Q: The target is a DUF4406 domain-containing protein from Bacteroidales: MKWYISGKISGLPTDQVTAKFQQAEQQIRAFGHEPVNPINNGLGSEASWNEHLVADVALLLECDAIYLLKDWGDSRGSRIEANIAEECGLQIVHQPEYATYESRM

The starting binder is a nanobody: EVQLVESGGGVVQPGGSLRLSCAASGFTVSAVDMYWYRQAAGIERELIASILRDGSTNYVDSVKGRFTISRDNSENTMYLQMNSLRAEDTGLYYCAALLRIPGTNTLPFYWGQGTLVTVSS

Backbone model:
């Protein structure tokens, strides 16, 4: 199945965003599914926020599921995408949250 | 009620083998996507293997060729066969399932308690 990666982009350093979405790609492949990463939606840095959103929603609606990253709730774009996914009947999968455990070894 | 119970962990020498079991109740193992995770001390849990409802399997590179995920529908149990074990395989091993909440399109992860695997000489 195709899983659309949804998470916070705006207000974060570009290298952190790229690494976060690449990690999500690896997770989705390990789950046995095909990642769709909106970072490379074909629009340049001059495209408006609304133009990026339209392109991203088009990608989202081609997918079977939305993969919501841990910070999705802090992103207006991710909240919009999650609502669209819910209303359009896409599967909603939250990125698992892991606590770092103290050493037990 | 949904439950996942891991077993089969223990102490083994490098190069040895173990088989982990994940007994499921409250759902049918063949009807959902299921996973094995592991966690070493001080590190976040990592997904290592998956078995989808269609029977297809996937592995991370660090375990590919050494570990085999499988399930037995008659026992409602998922397995992880671990061969050629190494020191870096030491950790807690968790099974997980993606199970849809009835009446929604949300698929939360359900987790077992974990079983400890120690690889030491």
């Amino acid at each position: 199945m195709k899983w659309y990666i949804s998470g916070k982009i705006s207000g974060l350093p570009t290298d952190q965003v790229t690494a976060k979405f690449q990690q999500a790609e690896q997770q989705i492949r390990a789950f046995g599914h095909e990642p769709v990463n909106p970072i490379n939606n074909g629009l340049g840095s001059e495209a408006s926020w609304n133009e990026h959103l339209v392109a991203d929603v088009a990608l989202l609606l081609e997918c079977d599921a939305i993969y919501l990253l841990k910070d999705w709730g802090d992103s207006r774009g991710s909240r919009i995408e999650a609502n669209i996914a819910e209303e359009c009947g896409l599967q909603i999968v939250h990125q698992p949250e892991y606590a770092t455990y103290e050493s037990r070894m | 009620e949904v439950q996942l119970v891991e077993s089969g962990g223990g102490v083994v020498q490098p190069g040895g083998s173990l088989r982990l079991s994940c007994a499921a109740s409250g759902f049918t193992v063949s009807a959902v996507d299921m996973y094995w995770y592991r966690q070493a001390a001080g590190i976040e849990r990592e997904l290592i293997a998956s078995i989808l409802r269609d029977g297809s399997t996937n592995y991370v590179d660090s375990v590919k060729g050494r570990f085999t995920i499988s399930r037995d529908n008659s026992e409602n149990t998922m397995y992880l066969q671990m061969n050629s074990l190494r020191a870096e395989d030491t950790g807690l091993y968790y099974c997980a399932a993606l199970l849809r909440i009835p009446g929604t399109n949300t698929l939360p992860f359900y987790w077992g308690q974990g079983t400890l695997v120690t690889v030491s000489s």

With each chain numbered sequentially, how does the nanobody sit?

A: Its CDR1 and CDR2 loops gather around target Phe31, at the end of a helix. CDR3 pairs backbone to backbone with a target strand at Ile92, and framework residues rest against target Tyr98. These structures and all effects on binding are computed, with no experimental test.

Q: Binder Leu98, in CDR3, touches target Trp3. If Leu98Ile were made, would binding suffer?

A: Yes, it is predicted to suffer, and no reliable pose emerges. Branching closer to the backbone may fit this spot poorly.

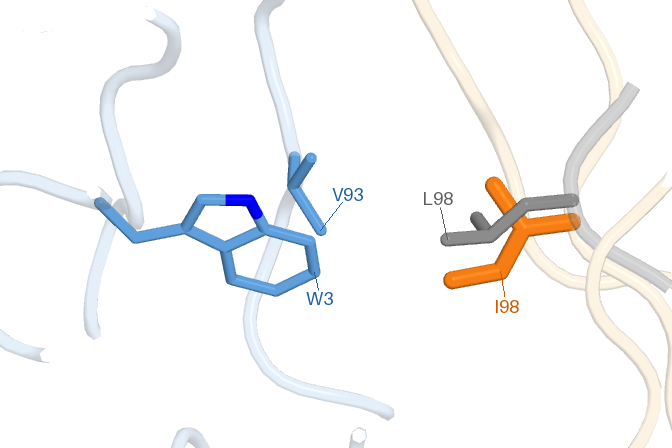
Leu98Ile near target Trp3 and Val93, with the old side chain gray, the new one orange and target residues blue. In every panel, a dashed line is a polar contact in that particular model; the description keeps to bonds found in a majority of the models.

Q: CDR2's Ser50 hydrogen-bonds to the target backbone at Ala30, and CDR3's Asn105 does so at Glu86 and Leu90. Would Ser50Trp/Asn105Tyr be a stronger or weaker candidate?

A: Much weaker, the predictions suggest, with no settled placement. Bulky rings probably cannot replace small polar groups so close to the target backbone.

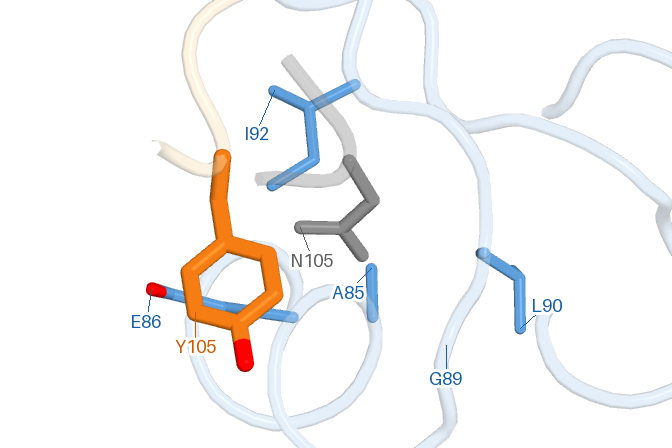
Asn105Tyr overlaid on the earlier pose, near target Glu86, Leu90 and Ile92.

Q: CDR1's Tyr35 lies against target Phe31. Is Tyr35Glu likely to strengthen binding?

A: No, predicted binding falls sharply and the pose becomes uncertain. Burying a charge against that nonpolar ring is probably costly.

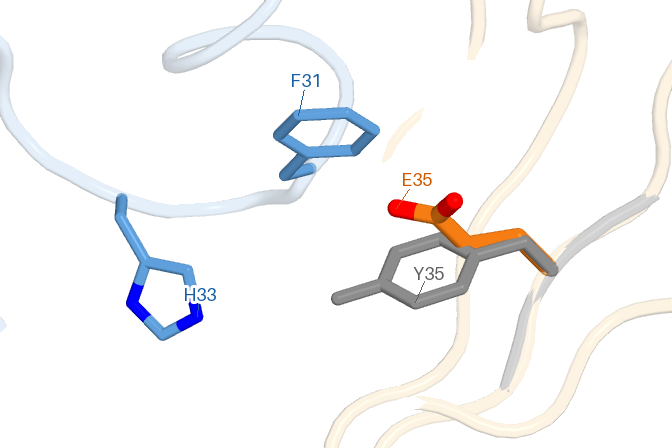
Tyr35Glu overlaid on the earlier pose, beside target Phe31 and His33.

Q: Binder Tyr35 and Ser50 both touch target Phe31. Would binding suffer with Tyr35Met/Ser50Gln?

A: Yes, severely, by prediction. No dependable arrangement appears. Glutamine may be too long for serine's hydrogen bond, though either mutation could be responsible.

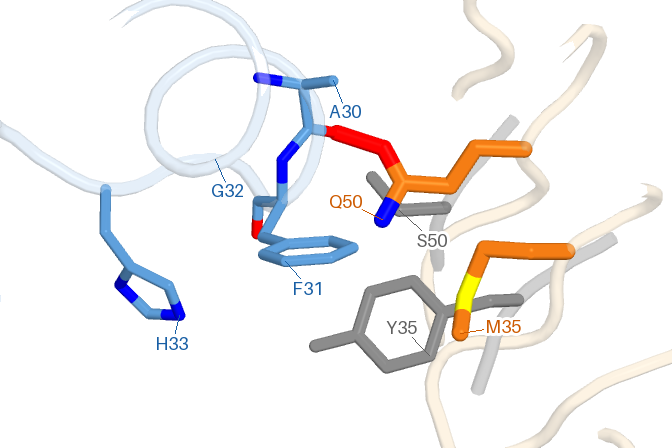
Tyr35Met/Ser50Gln beside target Ala30, Phe31, Gly32 and His33.

Q: CDR2's Arg53 has no steady contact, while CDR3's Leu107 touches target Gln91 and pairs with the backbone of target Ile92. Would Arg53Ser/Leu107Tyr be stronger or weaker?

A: Neither; its predicted binding seems equivalent, so the starting design stays. Tyrosine keeps leucine's contacts, suggesting there is room for a ring.

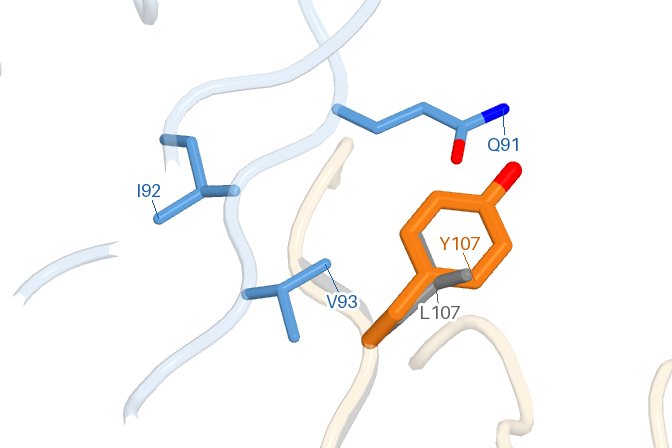
Leu107Tyr beside target Gln91, Ile92 and Val93.

Q: CDR1's Asp33 hydrogen-bonds to target His33, and binder Leu98 meets target Trp3. Is Asp33Glu/Leu98His likely to strengthen binding?

A: No, it is expected to weaken it greatly, leaving no clear pose. The longer acid may misplace its hydrogen bond, or histidine may be too polar here.

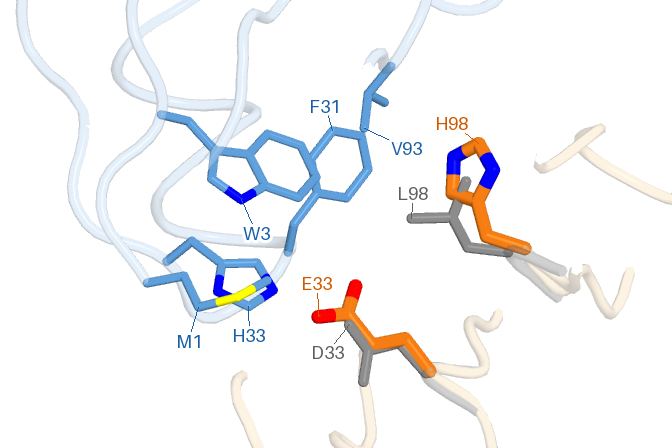
Asp33Glu/Leu98His overlaid on the earlier pose, near target Trp3, Phe31 and His33.

Q: If Tyr35Val shrank the side chain touching target Phe31, would binding suffer?

A: No, predicted binding actually improves, making this the best design so far. Valine still touches target Phe31, which gains contacts with binder Asp33 and Leu52 and a hydrogen bond from its backbone to binder Ser50. The smaller residue may let its neighbors close in, offsetting lost contacts with target His33, Gly32 and Trp3.

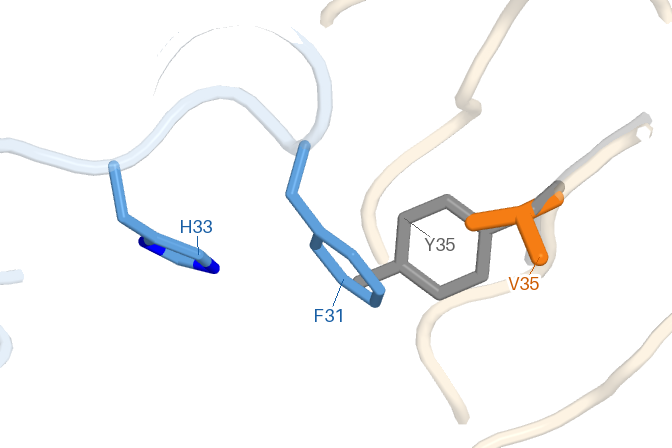
Tyr35Val beside target Phe31 and His33.

Q: Binder Val35 now touches target Phe31, and Ser50 bonds to the target backbone at Ala30 and Phe31. Would Val35Trp/Ser50Phe be stronger or weaker?

A: Far weaker, by prediction, with no convincing fit. Two large rings probably overcrowd this helix end.

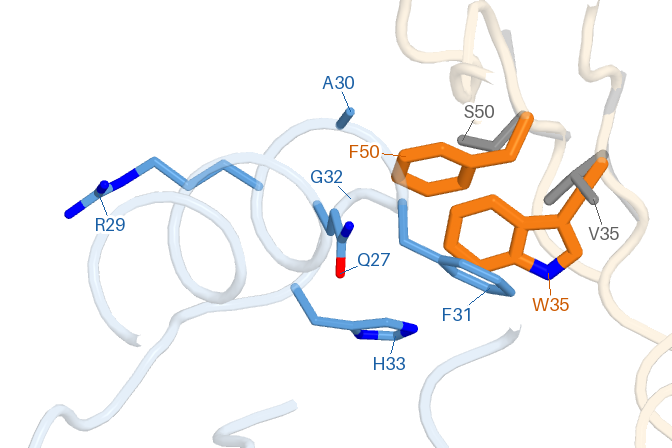
Val35Trp/Ser50Phe overlaid on the earlier pose, around target Ala30, Phe31 and His33.

Q: Val35Tyr/Pro108Leu restores tyrosine beside target Phe31 and replaces a CDR3 proline lacking steady contacts. Is it likely to strengthen binding?

A: No, modeled binding weakens. The starting contacts with target His33, Gly32 and Trp3 return, but binder Asp33 and Ser50 lose hold of target Phe31. The new leucine finds no steady partner, and its share of the loss is unclear.

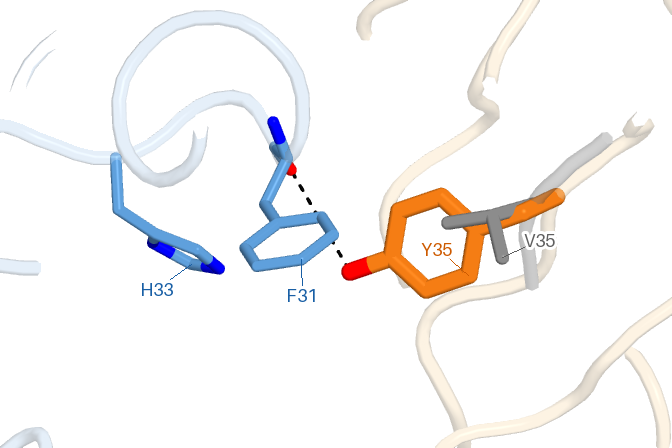
Val35Tyr near target Phe31 and His33.

Q: CDR2's Asn58 rests on target Gly32, and binder Val35 on target Phe31. With Val35Tyr/Asn58Leu, would binding suffer?

A: Yes, it is predicted to. Leucine only grazes target Arg29 through Gly32. Tyrosine bonds to the backbone of target Phe31 while binder Ser50 stops doing so, and binder Gln39 leaves target Tyr101. Undoing Tyr35Val could itself explain the decline.

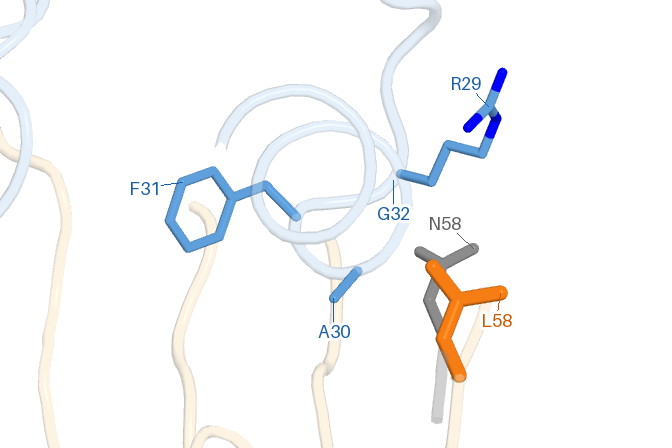
Asn58Leu near target Arg29, Ala30, Phe31 and Gly32.

Q: Binder Arg53 lacks a steady partner, and Leu107 lies along target Gln91 and Ile92. Would Arg53Pro/Leu107Phe be stronger or weaker?

A: Stronger, it seems from the predictions, so both join Val35 in the best design so far. Phenylalanine keeps the strand contacts, and those with target His33, Gly32 and Trp3 return, though binder Leu52 leaves target Phe31. Proline makes no lasting contact but may stiffen CDR2, while the ring may cover the strand better. Their contributions cannot be separated.

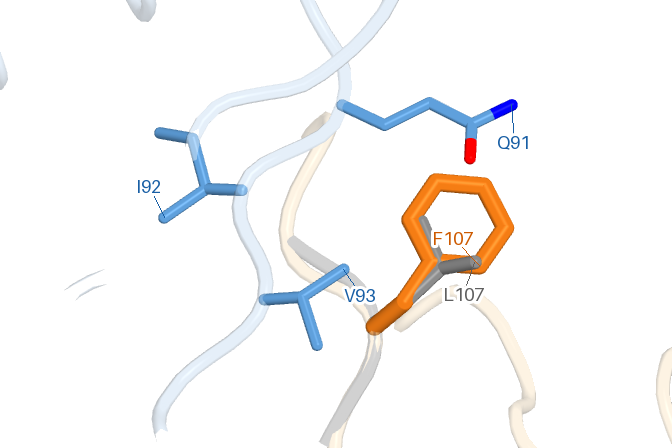
Leu107Phe beside target Gln91, Ile92 and Val93.

Q: Binder Asn105 bonds to target Glu86 and Leu90, and binder Phe107 covers target Gln91. Is Asn105Phe/Phe107Ala likely to strengthen binding?

A: No, computed binding is much weaker. Backbone pairing survives and the new phenylalanine touches target Gly89 and Ile92, but asparagine's side-chain hydrogen bonds vanish. Alanine still meets target Gln91, presumably over less surface.

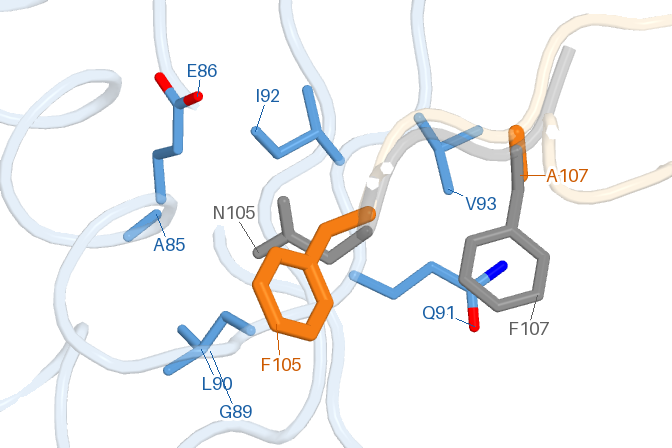
Asn105Phe/Phe107Ala near target Glu86, Gly89, Leu90, Gln91 and Ile92.

Q: If Val35Tyr alone were made now, against target Phe31, would binding suffer?

A: No, it is predicted to hold steady, and valine stays. Tyrosine keeps that contact, and framework Tyr37 gains packing and a hydrogen bond with target Tyr98. Valine's earlier advantage apparently depends on the surrounding sequence.

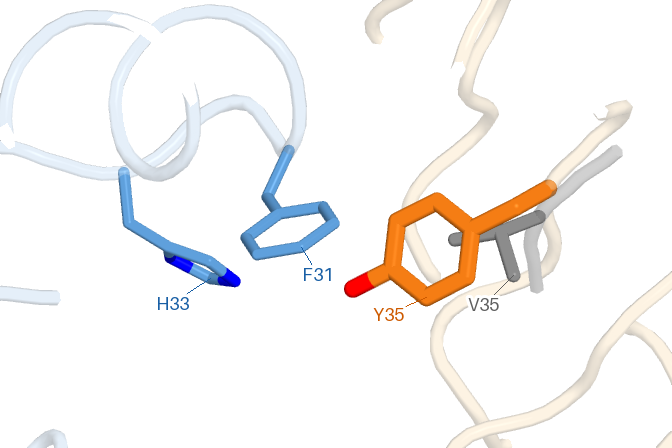
Val35Tyr beside target Phe31 and His33.

Q: Val35Tyr/Asn58Val changes the residues touching target Phe31 and Gly32, respectively, while Asn58Trp/Asn105Val changes the latter contact and the side chain bonded to target Glu86 and Leu90. Taking Asn58Trp/Asn105Val first, would it be stronger or weaker?

A: Much weaker in the predictions, with no trustworthy pose. Valine cannot make asparagine's side-chain hydrogen bonds, and tryptophan may add crowding.

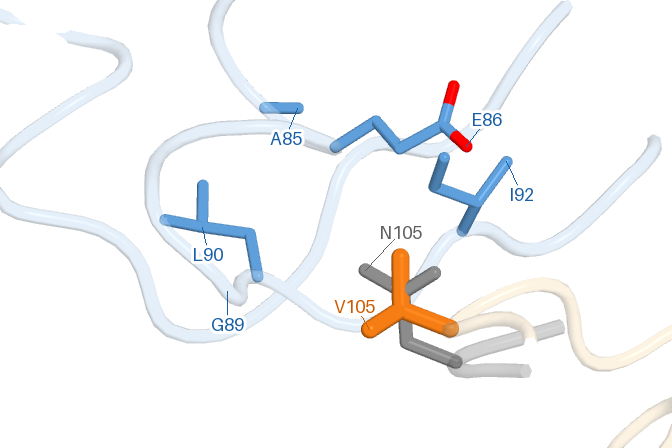
Asn105Val near target Glu86, Leu90 and Ile92.

Q: And is Val35Tyr/Asn58Val, at the contacts with target Phe31 and Gly32, likely to strengthen binding?

A: Yes, by prediction, and it becomes the best design so far. Binder Val58 settles against target Ala30, Tyr35 touches target Phe31, and Tyr37 meets target Tyr98, although Ser50 loses its bond to target Phe31. Since Val35Tyr alone is neutral, the gain points to Asn58Val, perhaps because a compact nonpolar group suits alanine's methyl.

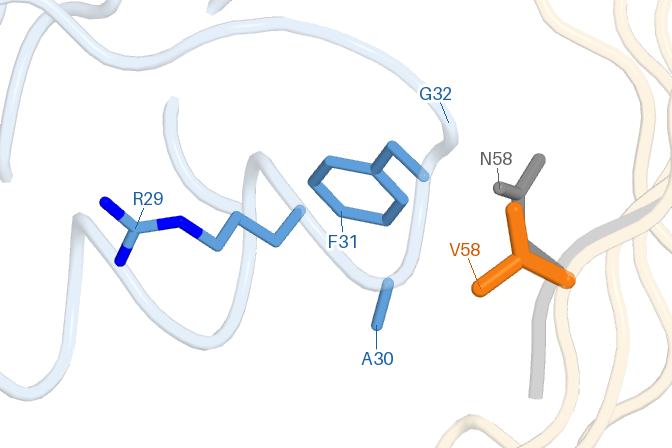
Asn58Val near target Arg29, Ala30, Phe31 and Gly32.

Q: Binder Leu98 now touches target Trp3 and Val93, and Asn105 still bonds to the target backbone. Would binding suffer with Leu98Phe/Asn105Asp?

A: Yes, a large loss is predicted. Phenylalanine additionally reaches target Phe31 and Pro96, but aspartate keeps only the backbone pairing with target Ile92. It lacks asparagine's hydrogen-bond donor, and its charge probably sits poorly near backbone carbonyls.

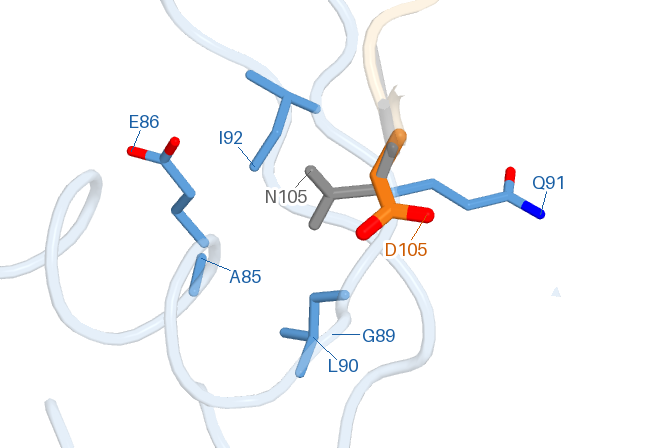
Asn105Asp near target Glu86, Leu90 and Ile92.

Q: Ser50Leu/Asn105Phe replaces side chains bonded to target Ala30, Glu86 and Leu90. Would it be stronger or weaker?

A: Far weaker, as modeled, and its placement is unresolved. Neither replacement offers a side-chain hydrogen bond, which probably leaves target backbone groups unsatisfied.

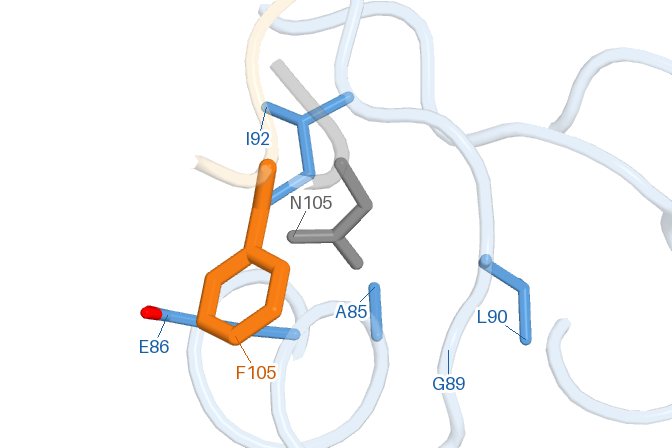
Asn105Phe overlaid on the earlier pose, near target Glu86, Leu90 and Ile92.

Q: Binder Asp33 bonds to target His33, and Asn105 to target Glu86 and Leu90. Is Asp33Leu/Asn105Leu likely to strengthen binding?

A: No, expected binding drops steeply, without a well-defined pose. Leucine roughly matches both residues in size, so lost polarity is the likelier cause.

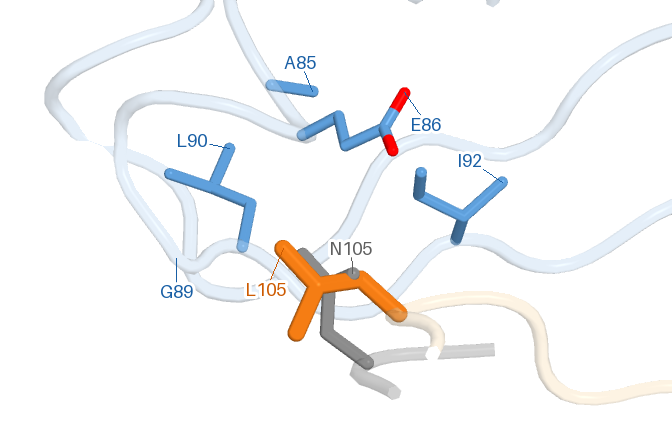
Asn105Leu near target Glu86, Leu90 and Ile92.

Q: Which design comes out best overall?

A: The one carrying Arg53Pro/Asn58Val/Leu107Phe, with position 35 back at tyrosine. Its predicted binding is far better than the start's, with moderate confidence in the interface. Its sequence is: EVQLVESGGGVVQPGGSLRLSCAASGFTVSAVDMYWYRQAAGIERELIASILPDGSTVYVDSVKGRFTISRDNSENTMYLQMNSLRAEDTGLYYCAALLRIPGTNTFPFYWGQGTLVTVSS

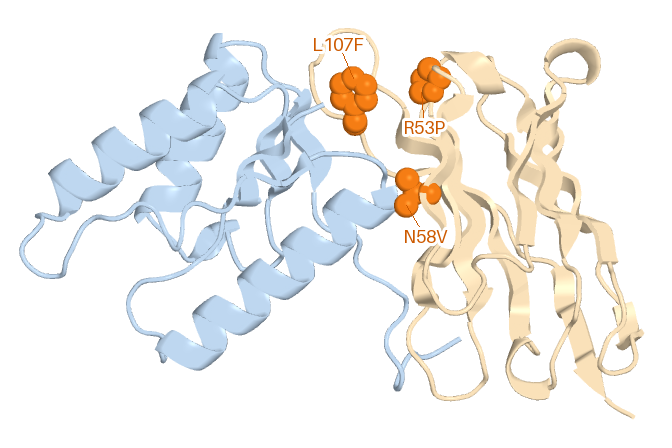
The final complex, with the target pale blue, the binder pale orange and side chains differing from the start as orange spheres.

Q: What does this target want from a binder?

A: The predictions favor nonpolar cover for target Phe31 from binder Leu47, Phe109 and tyrosine or valine at 35, with framework residues against target Tyr98. They also favor binder Leu98 against target Trp3, Val58 against target Ala30, and CDR3 paired with the target strand, with Phe107 and Pro53 supported as a pair.

Small polar residues supply side-chain hydrogen bonds: binder Asp33, Ser50 and Asn105. Every variant replacing any of them fares far worse in prediction, although none is changed alone. The predictions favor keeping them, and avoiding negative charge at binder position 35, isoleucine at 98, and extra bulk at 50 or 105.